# Designing a nanobody against a RelE/ParE family toxin

How does a binder cover exposed hydrophobic side chains while also satisfying the charges and backbone groups beside them? That is the problem posed by our target, a RelE/ParE family toxin from a type II toxin-antitoxin system of Geminocystis, where the site spans a strand and a helical surface.

The target sequence: MSLLIRVSTKASQDLEDLFNYLARENESIAFKFFDSSRETIALLAKMPNLGKSCQIANPKLKGLRQYRFKGFNKFLVFYFVSDNLLIIVRVLQGNRDIETILNKE

The starting nanobody: QVQLVESGGGLVQAGGSLRLSCAASGFTFLVWRMEWYRQAPGKEREGVALITGIGHGTRYADSVKGRFTISRDNAKNTVYLQMNSLKPEDTAVYYCNVDAQAEGSALSRYWGQGTQVTVSA

A model of the two together, with the target as the first chain:
């Protein structure tokens, strides 16, 4: 059984921003990214422990995990499980200041 | 269970317009994306338009750019395809397709039964 997926408003905006960023360079790559994001999140809903635990001070994000998108290893999905929900918190490039961004949540 | 019902097809003269609707019903917790496909007799099914369900991305097949517009109304769980400047080569059965998650299910693809669009010269 797969967890129910909840994509936060911020994560939705992250996905759109990254899609548009990639589409400016190559539309085909942008659609491949979107397909990868769907597949990766569906996999995590089935196997939520695949992601690496995150050490984040923000108590709202207790239990946060991260996982790299297949074929797009520069991009990370940040998520946690609560009450049979897979909650997608953010989607970020790994070269950004992840701790600062997530601690503002 | 998820159900998709297409409507708005019919017979129209070249240069005319039609608006297709695809209404989703059932227990749906996430709609990832919605697409329109079409299939003419003797041809392979081809993608026409896509709209993301978790963002604002739209994309179109080259053959319909500037003539067709995909849109959605989240309150009604409905996606639309506005088809303007129709040509005989647009004649096909049009299908809607969604990537969605229903309660207790994996994120899956669901198809409607299709609606016929016929464009006469």
């Amino acid at each position: 059984m797969s967890l129910l997926i909840r994509v936060s408003t911020k994560a939705s905006q992250d996905l759109e921003d990254l899609f548009n960023y990639l589409a400016r360079e190559n539309e085909s790559i942008a659609f491949k990214f979107f397909d990868s994001s769907r597949e990766t999140i569906a996999l995590l809903a089935k196997m939520p422990n695949l992601g690496k635990s995150c050490q984040i001070a923000n108590p709202k994000l207790k239990g946060l995990r991260q996982y790299r998108f297949k074929g797009f290893n520069k991009f990370l999905v940040f998520y946690f499980v609560s009450d049979n929900l897979l909650i997608i918190v953010r989607v970020l490039q790994g070269n950004r200041d992840i701790e600062t961004i997530l601690n503002k949540e | 269970q998820v159900q998709l019902v297409e409507s708005g097809g019919g017979l129209v003269q070249a240069g005319g317009s039609l608006r297709l609707s695809c209404a989703a019903s059932g227990f749906t917790f996430l709609v990832w994306r919605m697409e329109w496909y079409r299939q003419a007799p003797g041809k392979e099914r081809e993608g026409v338009a896509l709209i993301t369900g978790i963002g604002h991305g739209t994309r179109y097949a080259d053959s319909v750019k500037g003539r067709f517009t995909i849109s959605r109304d989240n309150a009604k769980n409905t996606v639309y395809l506005q088809m303007n400047s129709l040509k005989p080569e647009d004649t096909a059965v049009y299908y809607c397709n969604v990537d969605a998650q229903a309660e207790g299910s994996a994120l899956s693809r669901y198809w409607g039964q299709g609606t016929q669009v016929t464009v006469s010269a």

Residues are numbered sequentially along each chain, without an antibody scheme. At the outset, the binder's CDR2 lies over target L15, F31 and F34, while CDR1 and CDR3 reach from the strand around target I5 to the helix bearing R38. Each candidate is compared with the template, meaning the best design so far. All structures and outcomes come from computational prediction and scoring, and none is confirmed by experiment.

1. What happens when CDR3 takes the substitution Q101Y? The modelled interface deteriorates sharply. Binder Q101 hydrogen-bonds to the backbone of target L3 and I5 and rests against L4 and I5, whereas the tyrosine candidate cannot be placed with confidence. A bulky ring probably cannot reproduce the way an amide pairs with the strand.

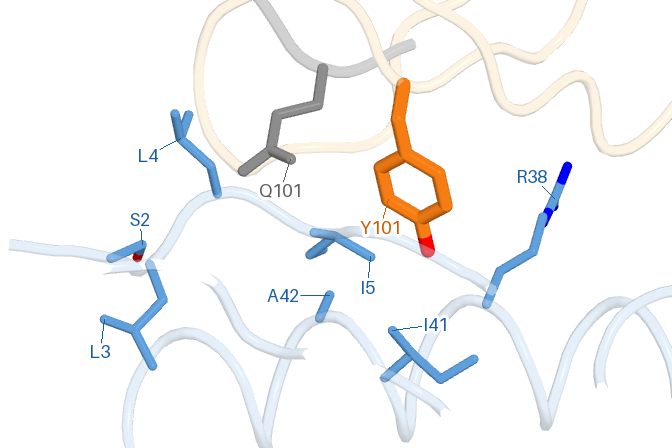
Q101Y near target L3, L4, I5 and R38, with the old side chain in gray, the new one in orange and target residues in blue. Only one of the repeated predictions is pictured each time, with dashes for its possible hydrogen bonds; the text follows the consensus of the predictions, so the two can differ.

2. How does T52N, an exchange of small polar residues in CDR2, affect the design? It is superior by the score and becomes the template. Both threonine and asparagine lie against target F34, so the contacts do not explain the difference. Perhaps the loop sits more comfortably without threonine's branch next to the backbone.

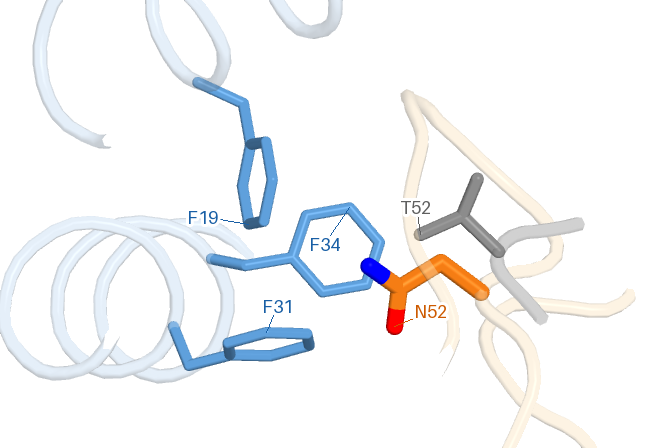
T52N beside target F19, F31 and F34.

3. What does A102Y do in CDR3? It brings a large predicted loss. The alanine only grazes target L4, yet with tyrosine in its place no reliable binding arrangement emerges. The ring may disturb the loop that presents the neighboring binder residue Q101 to the strand.

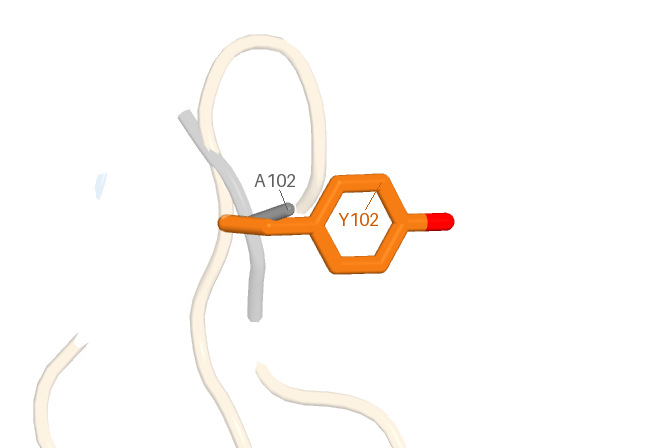
A102Y, with no target residue near enough to be drawn.

4. Suppose we combine a return to threonine with a glycine in CDR3, as N52T/S108G? This candidate is a much poorer predicted binder. In the template, binder N52 meets target F34 and S108 brushes target R38; afterwards, the placement of the nanobody is uncertain. The candidate amounts to the starting design plus S108G, which suggests that the glycine unsettles the complex, possibly by loosening CDR3.

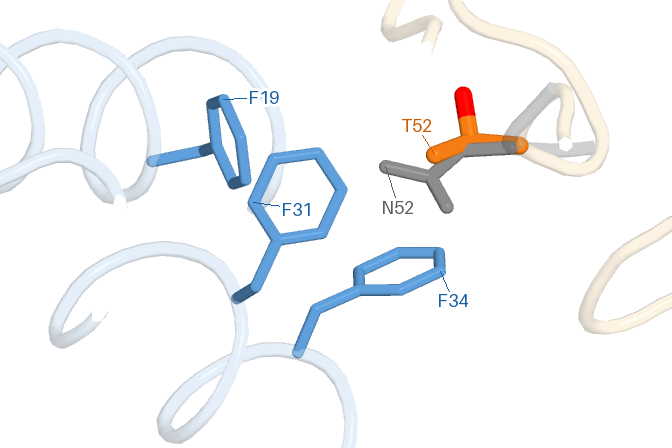
N52T with target F19, F31 and F34, the candidate superimposed on the template's pose.

5. What follows from N52D, which keeps the shape of the side chain but adds a charge? The substitution is expected to reduce affinity greatly. Asparagine's contact with target F34 gives way to a complex too uncertain to interpret. A plausible cause is the cost of stripping water from a carboxylate beside an aromatic surface, with the target's acidic E16 also in the vicinity.

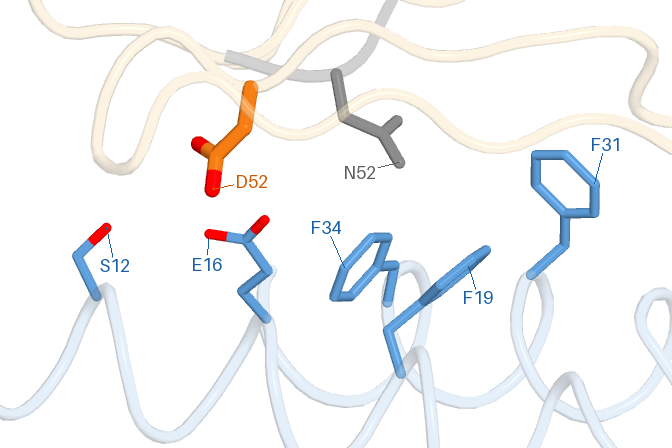
N52D among target S12, E16, F19, F31 and F34.

6. And if two side chains shrink at once, in N52S/E103G? The result is far inferior by the score. Binder N52 lies on target F34 and E103 has only a glancing contact with target L4, but the altered nanobody finds no dependable position. With two substitutions made together, this comparison alone cannot tell us which is responsible.

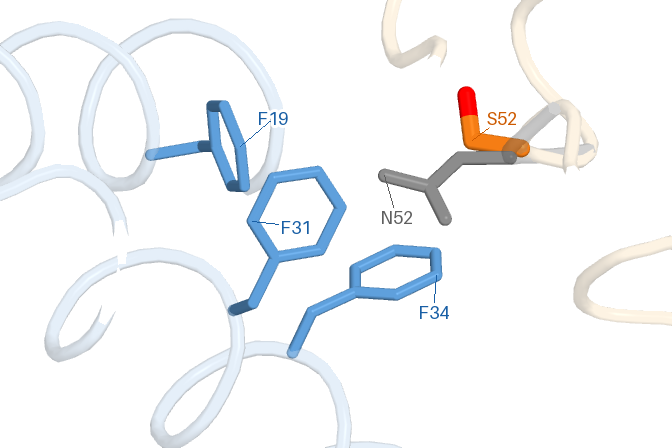
N52S with target F19, F31 and F34, the candidate overlaid on the template's pose.

7. What, then, does N52S do alone? The modelled interface improves, and serine is carried forward in the new template. Like asparagine, it sits against target F34, and elsewhere binder L107 picks up a contact with target A42. We can now trace the preceding loss to E103G, the only difference between the two candidates. Since the glutamate hardly meets the target, glycine probably acts through the conformation of CDR3.

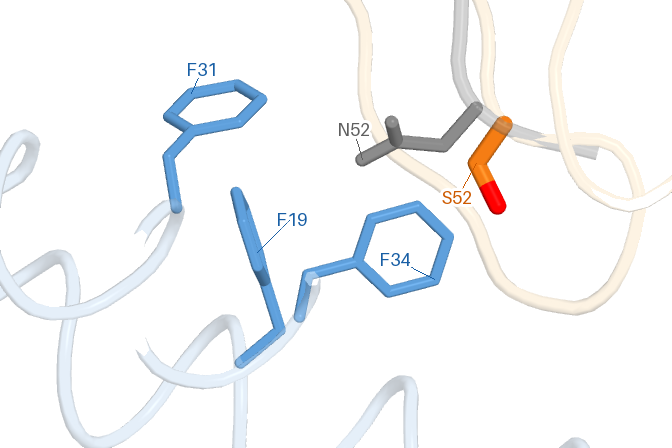
N52S next to target F19, F31 and F34.

8. How does CDR3 respond to the two extra methyl groups of A106V? There is a large predicted loss. Alanine makes only light contact with target S2 and K46, and the valine candidate has no well-defined docking position. Those faint contacts explain little, although a branched residue could restrict the shapes open to the loop.

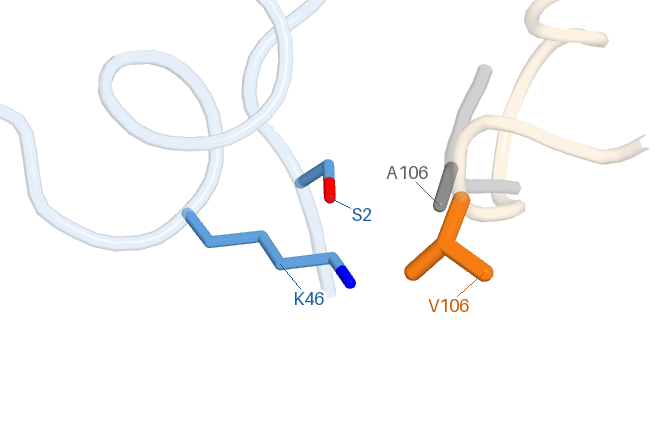
A106V near target S2 and K46, the candidate superimposed on the template's pose.

9. What about L50Q, which puts an amide in place of a hydrocarbon in CDR2? It gives a far poorer predicted binder. In this template the leucine just skims target F31, and with glutamine the complex cannot be modelled reliably. Leucine may provide a nonpolar border for that ring, or it may support the binder's own structure.

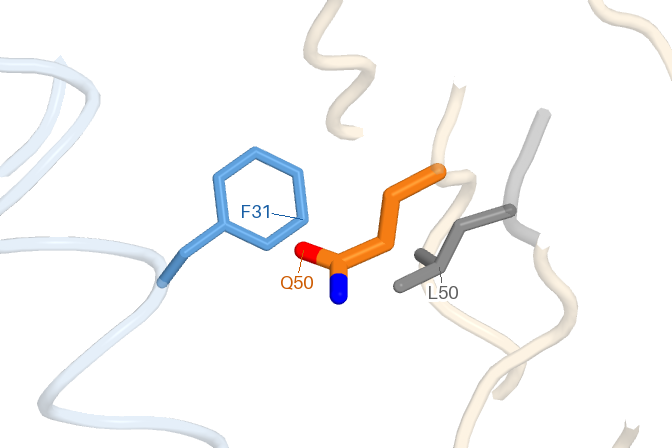
L50Q beside target F31.

10. Where does F29G/S52N lead, removing a CDR1 ring and restoring the CDR2 asparagine? The pair is expected to enhance affinity, and both substitutions enter the template. Binder F29 leans on target L4, whereas glycine has no lasting contact; position 52 stays against target F34. Elsewhere, binder L50 now settles on target F31, and binder I54 gains target S12 and L15. This design differs from candidate 2 only by F29G and outranks it, so the glycine earns the credit. Removing the ring may let CDR2 seat more closely.

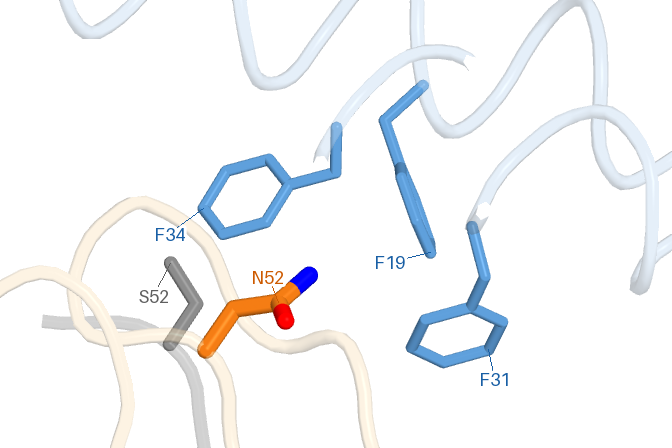
S52N with target F19, F31 and F34.

11. What is the effect of L107E in CDR3, close to the target's positively charged R38? The modelled interface deteriorates severely. Leucine nestles against target I5 and R38 and makes a backbone hydrogen bond to R38. Glutamate holds no persistent contact, and binder L30 also loses target I5. Apparently this position needs a nonpolar side chain, and a nearby opposite charge does not guarantee a salt bridge.

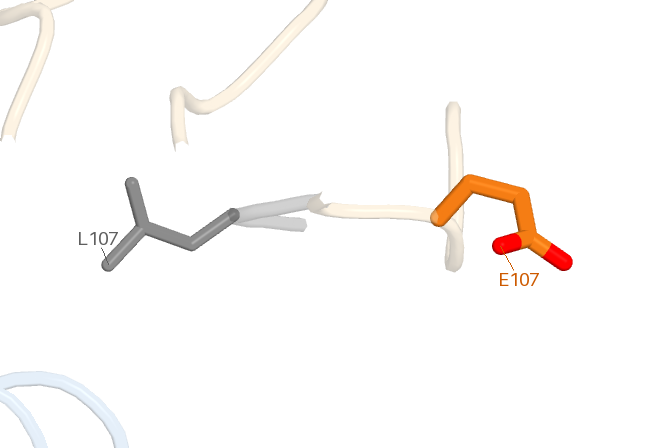
L107E, with the template overlaid on the new pose and no target residue close enough to be drawn.

12. How does a longer acid behave in CDR2, with N52E? It is inferior by the score, though the loss is not a drastic one. Glutamate keeps the contact with target F34 and extends to F31. The added reach probably fails to repay the cost of placing a charge against two aromatic rings, in keeping with the aspartate result.

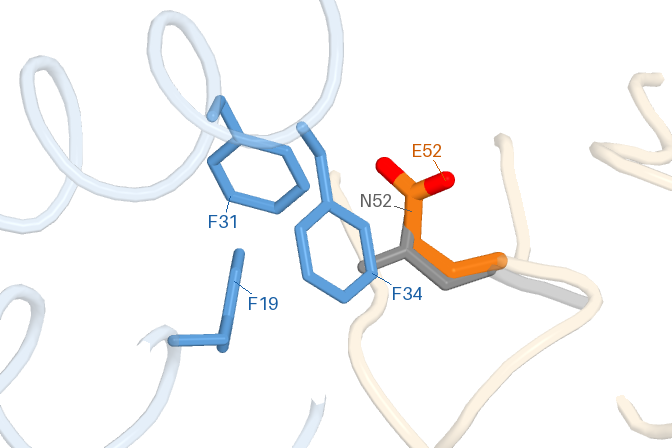
N52E near target F19, F31 and F34.

13. And an aromatic residue at the same position, N52Y? The predicted loss is large. Where asparagine meets only target F34, tyrosine touches F31, F34 and D35 and hydrogen-bonds to D35. But the nanobody shifts: its I54 trades target S12 for E16 and F19, its L30 leaves target I5, and its L50 leaves target F31. The ring seems to win local contacts at the expense of the overall fit.

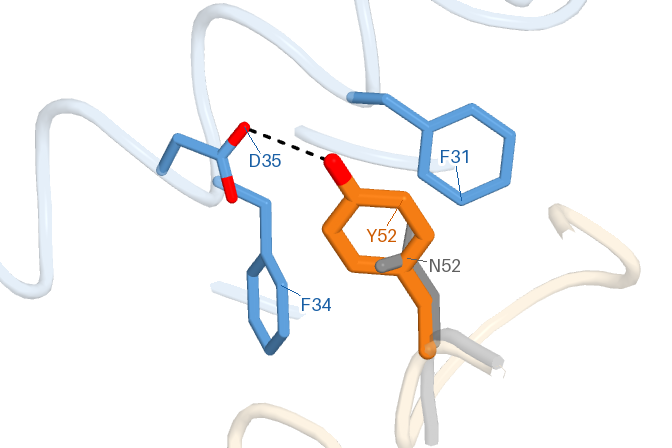
N52Y with target F31, F34 and D35, the template superimposed on the new pose.

14. What comes of G29P, which exchanges a flexible CDR1 residue for a rigid one? This is a much poorer predicted binder. Neither residue engages the target consistently, so contacts offer no explanation. Proline restricts the backbone and lacks an amide hydrogen, either of which might alter the loop carrying binder L30 and W32.

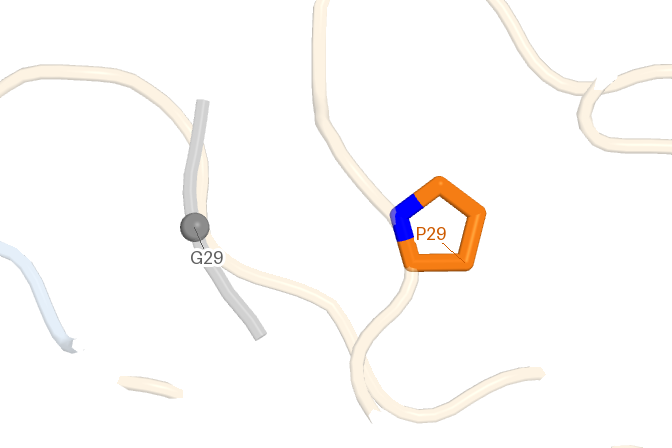
G29P, with the template laid over the new pose and no target residue within drawing range.

15. How does I54T fare, keeping a branched side chain in CDR2 but making it smaller and polar? It is expected to reduce affinity substantially. Isoleucine spans target V7, S12, L15 and F34, while threonine retains only S12. Binder W32 gains a contact with target L15, but that apparently cannot replace the hydrophobic bridge between the strand and the helical surface.

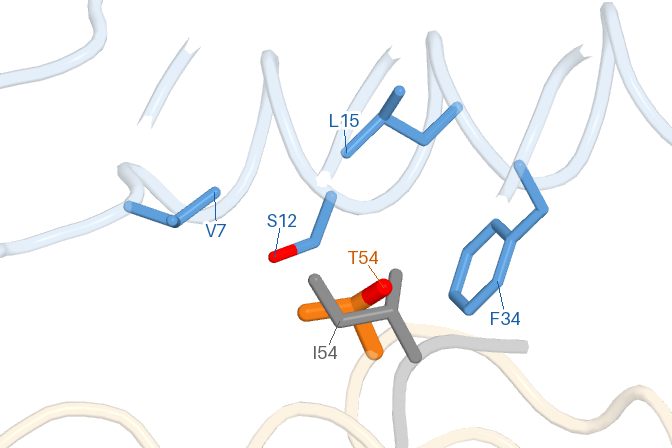
I54T among target V7, S12, L15 and F34.

16. What happens when CDR1 and CDR3 change together, in L30M/L107E? The candidate is far inferior by the score. Binder L30 touches target I5 and V7, but methionine keeps only V7. Glutamate again gives up leucine's contacts with target I5 and R38, and binder W32 loses target S37. Because L107E alone causes a large loss, we learn only that L30M does not rescue it.

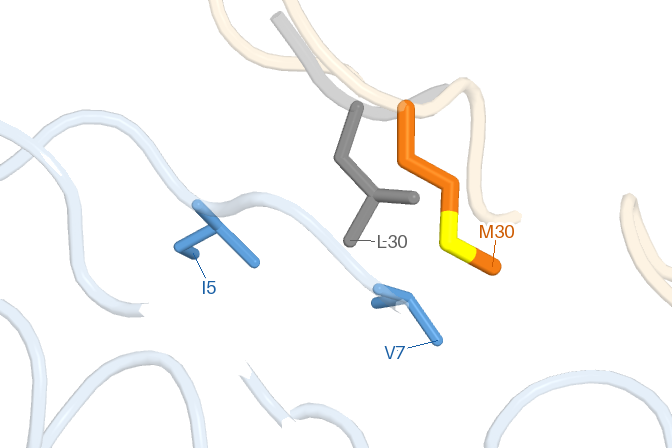
L30M beside target I5 and V7.

The best design overall is candidate 10, which carries F29G/T52N relative to the start. It is a far better predicted binder than the starting nanobody, and its interface is modelled with confidence.

The final sequence: QVQLVESGGGLVQAGGSLRLSCAASGFTGLVWRMEWYRQAPGKEREGVALINGIGHGTRYADSVKGRFTISRDNAKNTVYLQMNSLKPEDTAVYYCNVDAQAEGSALSRYWGQGTQVTVSA

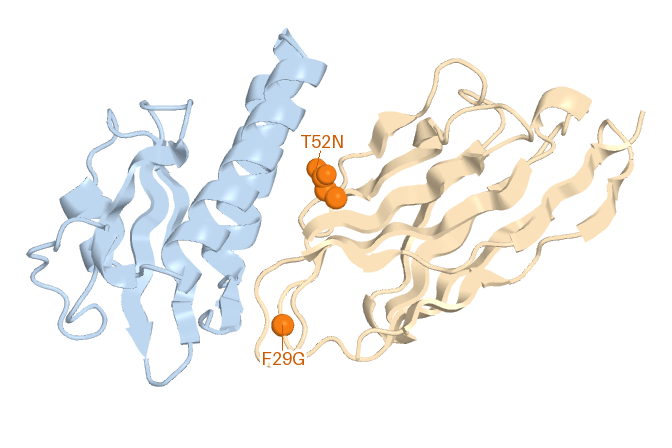
The whole final complex, with the target in pale blue, the binder in pale orange and the changes from the start, F29G/T52N, as orange spheres.

So what does this target want from a binder? The predictions favor hydrophobic coverage with well-placed polar partners. Binder W32 lies across target F34, S37, R38 and I41, and binder I54 joins target V7, L15 and F34. The binder's leucines extend that surface, with L30 on target I5 and V7, L107 on I5 and R38, and L50 on F31, which binder R59 also covers. The amide of binder Q101 pairs with the target strand, while binder R33 and D99 form salt bridges with target D35 and R38, respectively. The roles of binder W32, R33, R59 and D99 rest on modelled contacts alone, since no candidate changes them.

At binder position 52, the predictions favor a small, neutral serine or asparagine against target F34, and at position 29 they favor glycine over phenylalanine or proline. They disfavor an acid or tyrosine at 52, the polar replacements tried at 50, 54 and 107, and added bulk at 101, 102 or 106. Glycine at 103, and probably at 108, is also best avoided, even though those CDR3 positions scarcely reach the target.